Q: The target is a late embryogenesis abundant protein from Verrucomicrobiaceae: MKTKPFATLIGISALALAFTSCDSKQEQAREEAVESKADAMEAKADMIRDQADKTADAAEDKADKLRDMGGKAAEQAADRTDQTADEIRKAGEKKADQIEDQADKLRDQEDEMDDGE

The starting nanobody, numbered sequentially along its chain, is: EVQLVESGGGVVQPGRSLRLSCAASGFTFIFYTMHWVRQAPGKGLEWIGNIGIGGSTNYNPSLKSLVTISRDDSTNTLYLQMNSLRAEDTAIYYCARLPPDKYSDSRDPDFLDSWGKGTLVTVSS

A model of the two together, with the target as the first chain:
């Protein structure tokens, strides 16, 4: 017997099974990576809101100290500092909302792929 | 660590336009007012302008018609667009940040707590 067709068929079949199993693991890993990324994005959005609140609170505390000094110049400086605090909160909210919208879009794209079979 | 890295400098002919970039890292960019300052050879620092957290801009009145400051908060990048460049615009251009607890929108560079290394712009024929 010059050839061993049985060993060749076994080798092809074992390779095909390994390839099929690898594809299923790739699909599960892709789904987990999408959910993990979306969760990390939402955690980043929460961190940005917390940073905005802390930074704005510090600016508001400085504005209060300026008003305690009295006088028109100190009052104007305090008003500008409160405006900066308002802008920090708005920037934090806007950025956090953008990140959360991106996370929702990422999940929606994954759900459409699953629904489309 | 806070880093500010300017780029886009070089030699440019008079009358041309140039756009400088400043890449920011190591801090939450969206919470900072950002500034451009320049220093011509043998001269002191000259404030160019700033851009606030909400995107409002203030400019040195002598440069207002020649420059535009913008920011891209998604890429943490500050920009300086300069038009109709002249020989006297030859300078090192720096980006810098203002701490968010400073209530002054002063043009005084002493309030800027972090600076880039600068990028050289040479306006020459």
């Amino acid at each position: 017997m010059k050839t061993k067709p049985f060993a060749t068929l076994i080798g092809i079949s074992a390779l095909a099974l390994a390839f099929t199993s690898c594809d299923s693991k790739q699909e599960q890993a892709r789904e987990e990576a999408v959910e993990s990324k979306a969760d990390a994005m939402e955690a980043k959005a929460d961190m940005i809101r917390d940073q905005a609140d802390k930074t704005a609170d510090a600016a508001e505390d400085k504005a209060d100290k300026l008003r305690d000094m009295g006088g028109k110049a100190a009052e104007q400086a305090a008003d500008r500092t409160d405006q900066t605090a308002d802008e920090i909160r708005k920037a934090g909210e806007k950025k956090a909302d953008q990140i959360e919208d991106q996370a929702d879009k990422l999940r929606d794209q994954e759900d459409e792929m699953d629904d489309g079979e | 660590e806070v880093q500010l890295v300017e780029s886009g400098g070089g030699v440019v002919q008079p009358g041309r336009s140039l756009r400088l970039s400043c890449a920011a890292s190591g801090f939450t960019f969206i919470f900072y007012t950002m500034h451009w300052v320049r220093q011509a050879p043998g001269k002191g620092l000259e404030w160019i302008g700033n851009i606030g957290i909400g995107g409002s801009t203030n400019y040195n009145p002598s440069l207002k018609s020649l420059v535009t400051i913008s920011r891209d908060d998604s890429t943490n990048t500050l920009y300086l667009q300069m038009n109709s460049l002249r020989a006297e615009d030859t300078a090192i251009y720096y980006c810098a940040r203002l701490p968010p607890d400073k209530y002054s929108d002063s043009r005084d560079p002493d309030f800027l707590d972090s600076w880039g290394k600068g990028t050289l712009v040479t306006v020459s024929s």

A: Every structure and binding outcome discussed here is computed rather than measured.

Q: What does T28K, in the binder's CDR1, do?

A: It is predicted to weaken binding greatly. T28 hydrogen-bonds to the target's Q51, and with lysine there the nanobody has no reliable placement on the target. A long, charged side chain probably cannot replace the short hydroxyl-bearing one. The starting design remains the current lead.

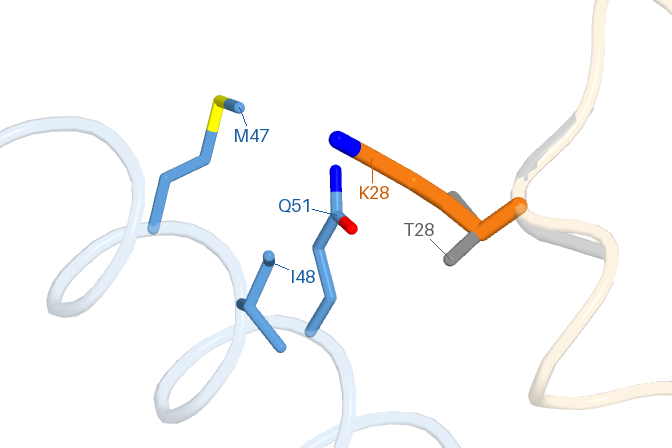
T28K overlaid on the earlier pose, with the old side chain gray, the new one orange, and target residues M47, I48 and Q51 blue. Each close-up shows one of several predicted models, with close polar atoms joined by dashes; the text goes by what most predictions agree on, which may be fewer bonds.

Q: What about Y103Q, in CDR3?

A: Predicted affinity is about the same. Tyrosine rests against the target's A77 and T81, while glutamine lies against R80 and T84. One set of contacts seems to substitute for the other, and the change is not kept.

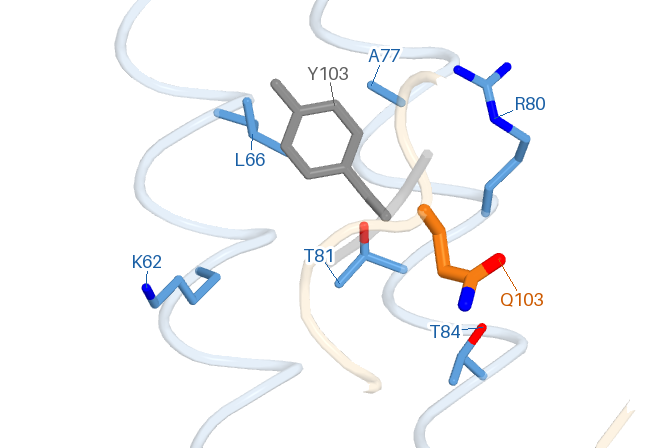
Y103Q with target residues including A77, R80, T81 and T84.

Q: And G54L, in CDR2?

A: This is expected to be a stronger binder. Glycine only grazes the target's E87, whereas leucine packs against E87, K90 and A91. The gain plausibly comes from covering alanine's methyl group and the hydrocarbon stems of the two charged residues. This design becomes the current lead.

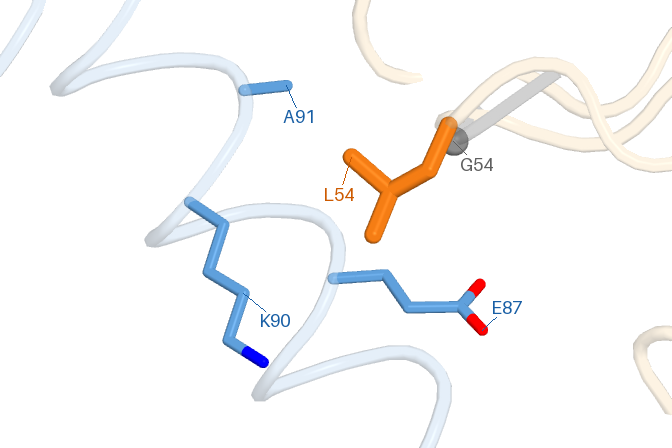
G54L beside target residues E87, K90 and A91.

Q: How does F31H, in CDR1, fare?

A: Predicted affinity is far lower. F31 nestles against the target's Q51, A52, I88 and G92, and the histidine version yields no dependable model of the complex. Small alanine and glycine residues leave room for a ring beside I88, and histidine is probably too polar for that spot. F31 stays.

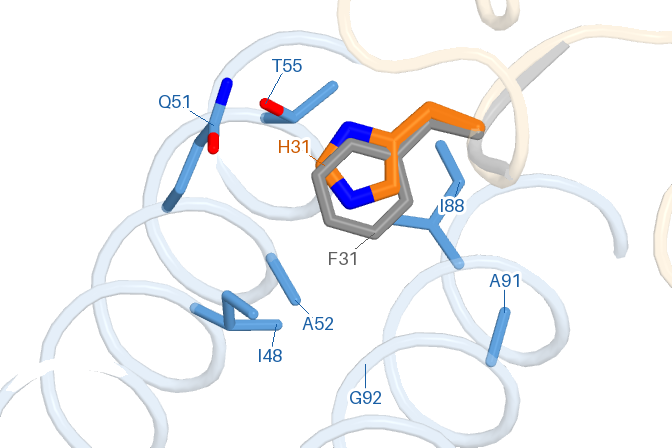
F31H overlaid on the earlier pose, near target residues Q51, A52, I88 and G92.

Q: What happens with L54P, in CDR2?

A: It is predicted to weaken binding sharply. Leucine's fit against the target's E87, K90 and A91 gives way to an uncertain binding position. Proline has less reach and restricts the backbone, and either could be responsible. L54 is retained.

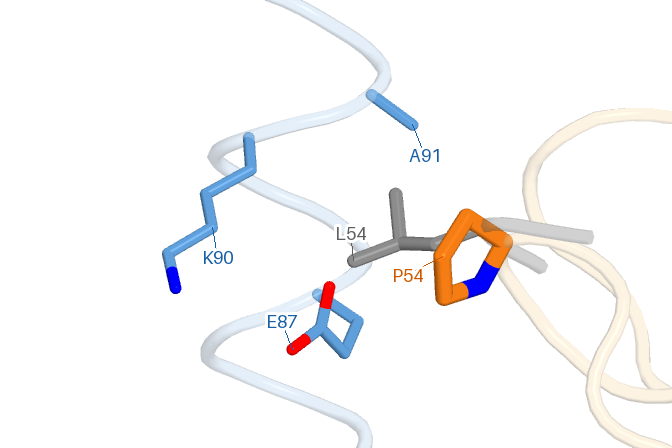
L54P with target residues E87, K90 and A91.

Q: What about G52R in CDR2 together with P100Q and K102E in CDR3?

A: The combination is predicted to strengthen binding. G52 has no lasting contact, but arginine forms a salt bridge with the target's E87. Position 100 lies against the target's I88 as either proline or glutamine. K102 only brushes the target's T84, while glutamate packs against L66 and A77 and makes backbone hydrogen bonds with R80 and T81.

The new charge pair and the closer seating of CDR3 could both help, though no single change can take the credit. All three enter the current lead.

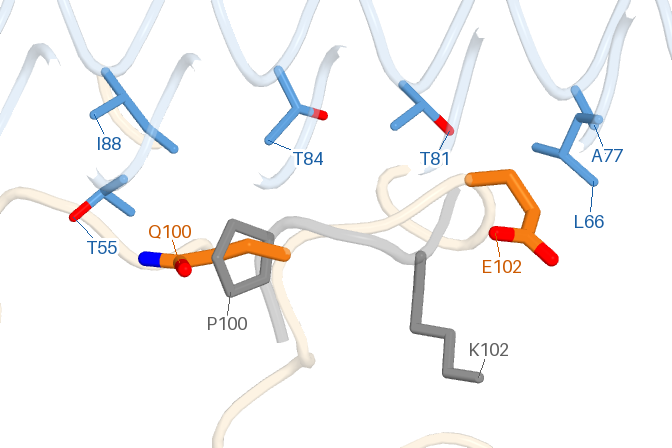
P100Q and K102E with target residues T55, L66, A77, T81, T84 and I88.

Q: What does L98A, in CDR3, do?

A: Predicted affinity is higher. Neither leucine nor alanine touches the target consistently, so the contacts do not explain this. A smaller side chain might let the loop settle more favorably. A98 is carried forward in the current lead.

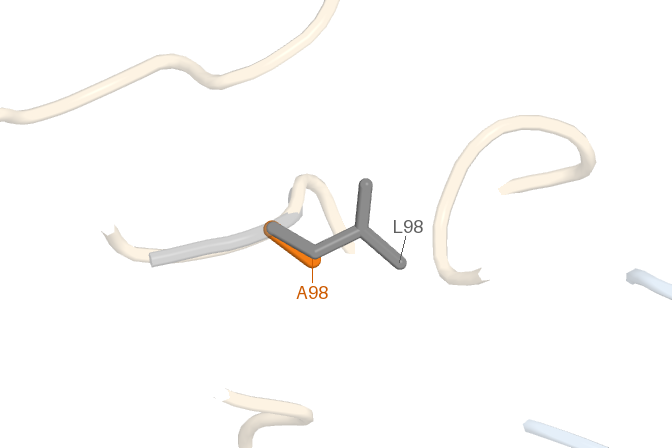
L98A, with no target residue close enough to be drawn.

Q: And D101S, in the same loop?

A: Predicted affinity is essentially unchanged. D101 forms a salt bridge with the target's K62 in the starting design, but in the current lead it only skims K62, T81 and T84. Serine still skims the threonines, and the binder's Q100 gains a backbone hydrogen bond with K62. The negative charge seems dispensable here, but the change is not adopted.

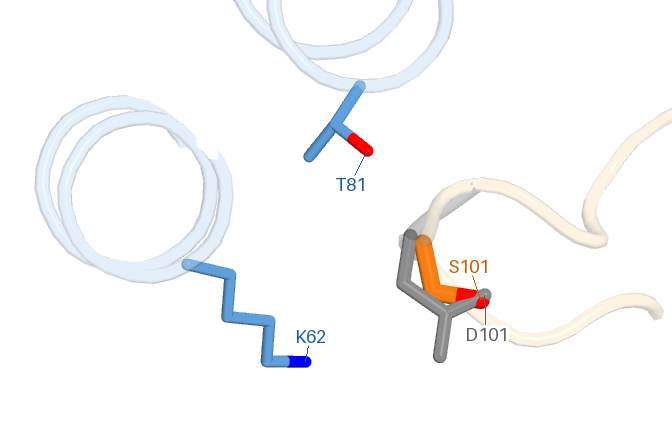
D101S near target residues K62 and T81.

Q: How do R52W and L54P in CDR2 fare with Q100G in CDR3?

A: This is expected to be a much weaker binder. In the current lead, R52 pairs with the target's E87, L54 covers E87, K90 and A91, and Q100 meets I88. The variant cannot be placed with confidence and is set aside. L54P is already damaging alone in an earlier design, so it may account for the loss, and the share of the other two is unknown.

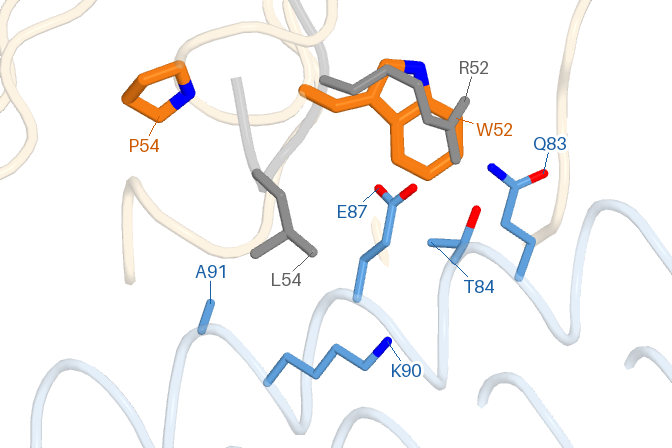
R52W and L54P overlaid on the earlier pose, with target residues Q83, T84, E87, K90 and A91.

Q: What about Q100S alone?

A: It is predicted to weaken binding. Glutamine packs against the target's I88, whereas serine makes only glancing contact with A59, T84 and I88. The binder's D101 now leans on the target's K62, apparently without making up the difference. Serine is probably too short to fill the space, and Q100 stays.

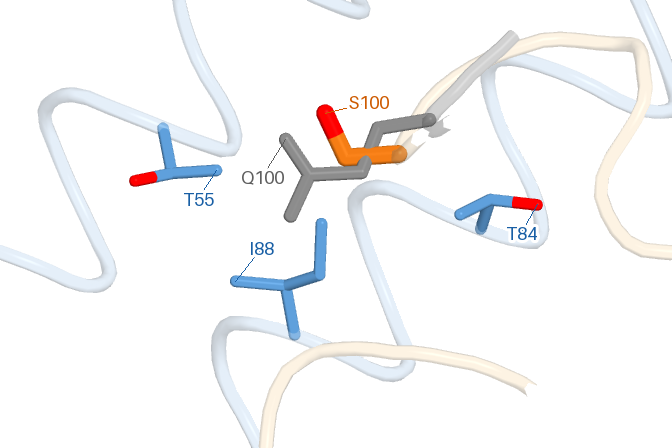
Q100S with target residues T55, T84 and I88.

Q: What comes of combining L54G, Q100P and E102V?

A: Predicted affinity is much lower. Glycine gives up leucine's contacts with the target's E87, K90 and A91, and proline touches I88 and nearby residues only lightly. Valine keeps the A77 contact and the backbone hydrogen bond with T81, but loses L66 and R80. Although the binder's D101 regains its salt bridge with K62, the thinner packing across both loops seems to outweigh that. The current lead stands.

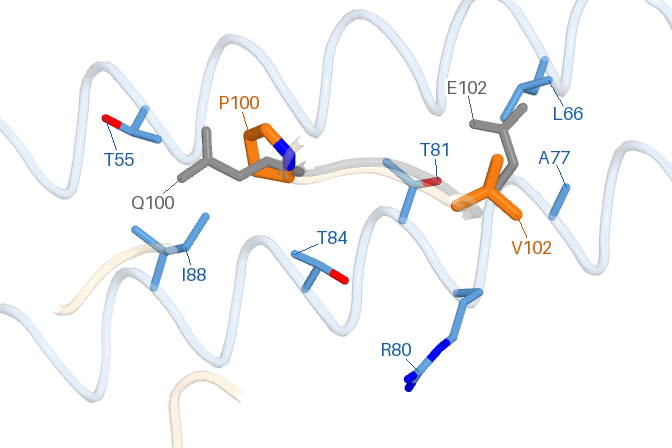
E102V and Q100P with target residues including L66, A77, R80, T81 and I88.

Q: And F31I, in CDR1?

A: A far weaker binder is expected. F31 in the current lead contacts the target's Q51, A52, I88, A91 and G92, and no trustworthy arrangement emerges with isoleucine. Taken with F31H, this suggests that neither a ring nor hydrophobicity is enough, and that the site favors a broad, flat, nonpolar side chain. Phenylalanine is kept.

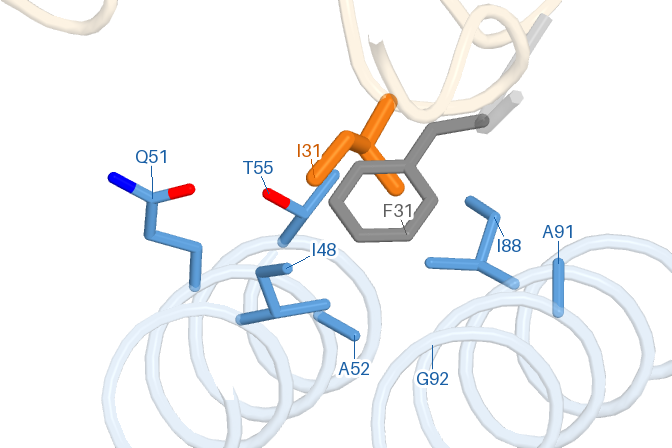
F31I among target residues including Q51, A52, I88, A91 and G92.

Q: What does R52P, in CDR2, do?

A: It is predicted to weaken binding severely. Proline cannot form arginine's salt bridge with the target's E87, and the modelled complex becomes unreliable. Earlier designs find the site with glycine here, so proline may also distort the loop. R52 remains.

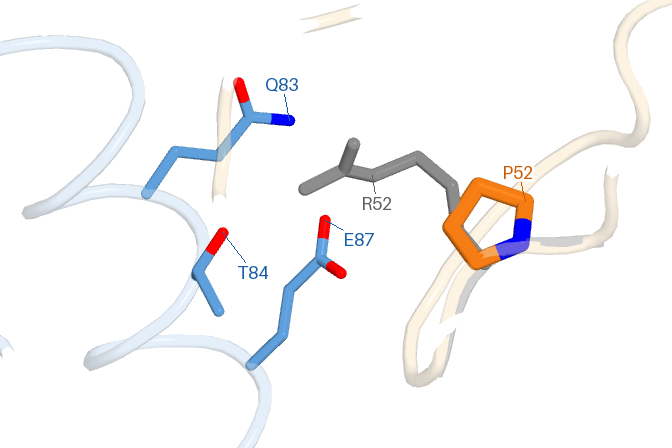
R52P overlaid on the earlier pose, near target residues Q83, T84 and E87.

Q: How about L54D, in the same loop?

A: Predicted affinity drops steeply. Leucine's packing against the target's E87, K90 and A91 is replaced by a negative charge close to E87. Repulsion and lost nonpolar surface probably both count, even with the positive K90 nearby. The change is dropped.

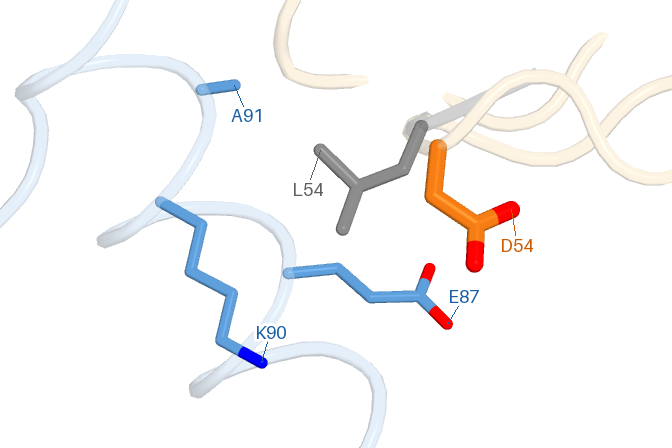
L54D beside target residues E87, K90 and A91.

Q: What about L54G in CDR2 with E102S and L112F in CDR3?

A: This design is expected to bind much more weakly. Position 54 again loses its hold on the target. Serine at 102, like valine, retains the target's A77 and the backbone hydrogen bond with T81, but not L66 or R80. Position 112 makes no consistent contact either way. The losses at 54 and 102 are the likeliest causes, though the three changes cannot be separated, and none is kept.

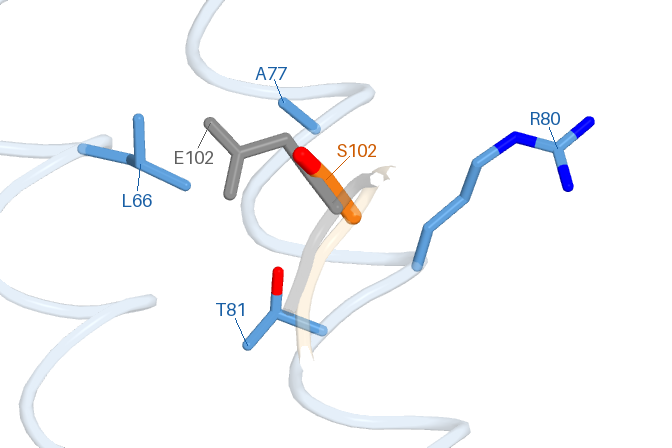
E102S with target residues L66, A77, R80 and T81.

Q: How does R52F fare?

A: Predicted affinity is far lower. Phenylalanine has no charge to pair with the target's E87 as arginine does, and the nanobody's position becomes uncertain. Since glycine is tolerated earlier, a rigid ring may also fit poorly where flexible arginine can bend. The current lead is unchanged.

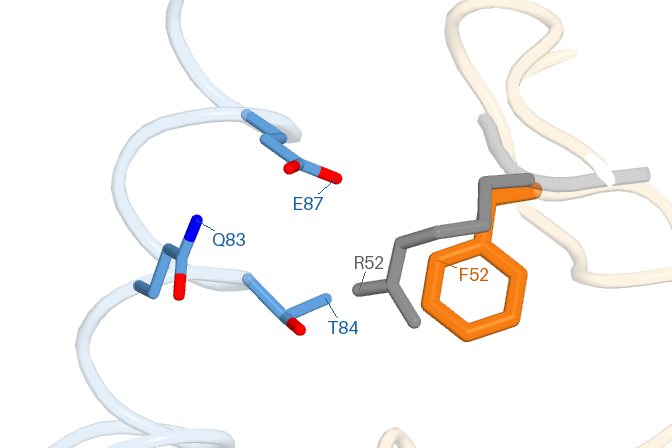
R52F near target residues Q83, T84 and E87.

Q: And R52W and I53T in CDR2, with Q100G in CDR3?

A: Together they are predicted to weaken binding greatly. They replace the arginine paired with the target's E87, the isoleucine lying against E87 and I88, and the glutamine on I88, and no convincing complex results. Losing both charge and packing around one patch is a plausible cause, but the individual effects are unresolved. The design is set aside.

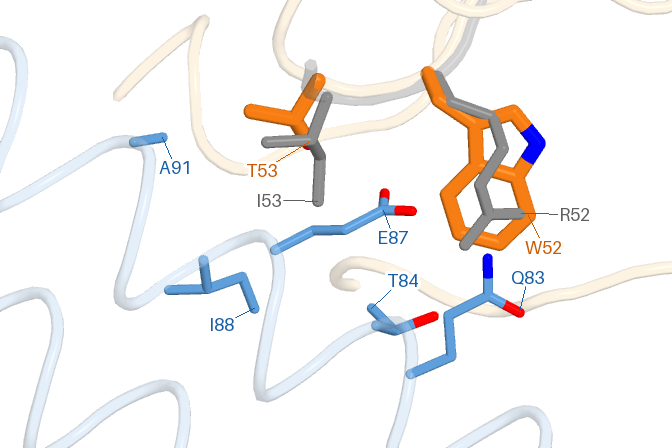
I53T and R52W overlaid on the earlier pose, with target residues Q83, T84, E87, I88 and A91.

Q: What about I53Y in CDR2, with D101S and E102Q in CDR3?

A: A much weaker binder is expected. In the current lead, I53 sits on the target's E87 and I88, D101 makes only light contacts, and E102 engages L66, A77, R80 and T81. The variant has no well-defined placement and is not kept. D101S alone makes little difference, so suspicion falls on tyrosine's bulk, the lost charge at 102, or the combination.

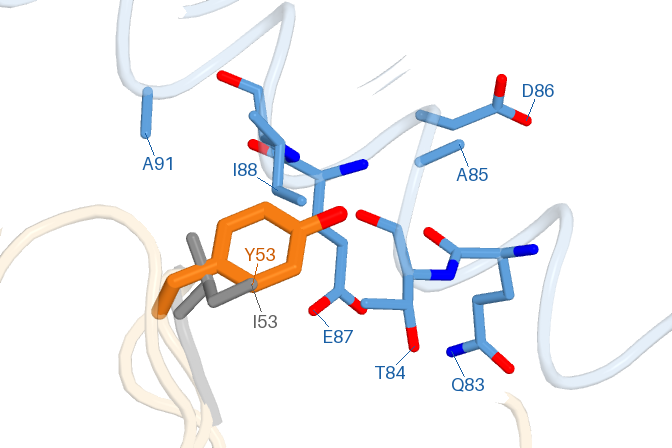
I53Y overlaid on the earlier pose, with target residues including T84, E87, I88 and A91.

Q: Which design is best overall?

A: It is the one carrying G52R, G54L, L98A, P100Q and K102E. Its predicted affinity is far higher than that of the starting design, and its interface is modelled with confidence.

Its sequence is: EVQLVESGGGVVQPGRSLRLSCAASGFTFIFYTMHWVRQAPGKGLEWIGNIRILGSTNYNPSLKSLVTISRDDSTNTLYLQMNSLRAEDTAIYYCARAPQDEYSDSRDPDFLDSWGKGTLVTVSS

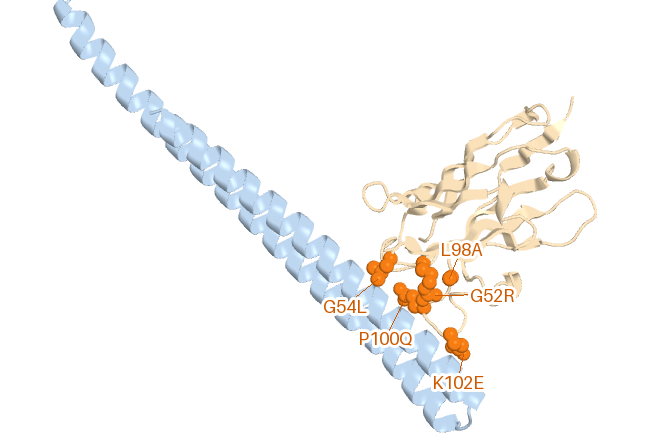
The whole final complex, with the target pale blue, the binder pale orange, and side chains that differ from the start as orange spheres.

Q: What does this target want from a binder?

A: The predictions favor nonpolar packing on the helical surface around the target's I88 and A91, supported by polar contacts. In CDR1, that means phenylalanine at 31 against the target's Q51, A52, I88, A91 and G92, and threonine at 28 to hydrogen-bond with Q51. The binder's I30 also rests on the target's K95, though no design varies it.

In CDR2, they favor arginine at 52 to pair with the target's E87, and leucine at 54 across E87, K90 and A91. In CDR3, they favor alanine over leucine at 98, glutamine at 100 to reach the target's I88, and glutamate at 102 against L66, A77, R80 and T81. The case for E102, like that for the binder's I53 on E87 and I88, rests only on combined changes. Binder positions 101 and 103 tolerate the single changes tried.

The predictions disfavor lysine at 28, histidine or isoleucine at 31, proline or an aromatic ring at 52, glycine, proline or a negative charge at 54, and shortening 100 to serine.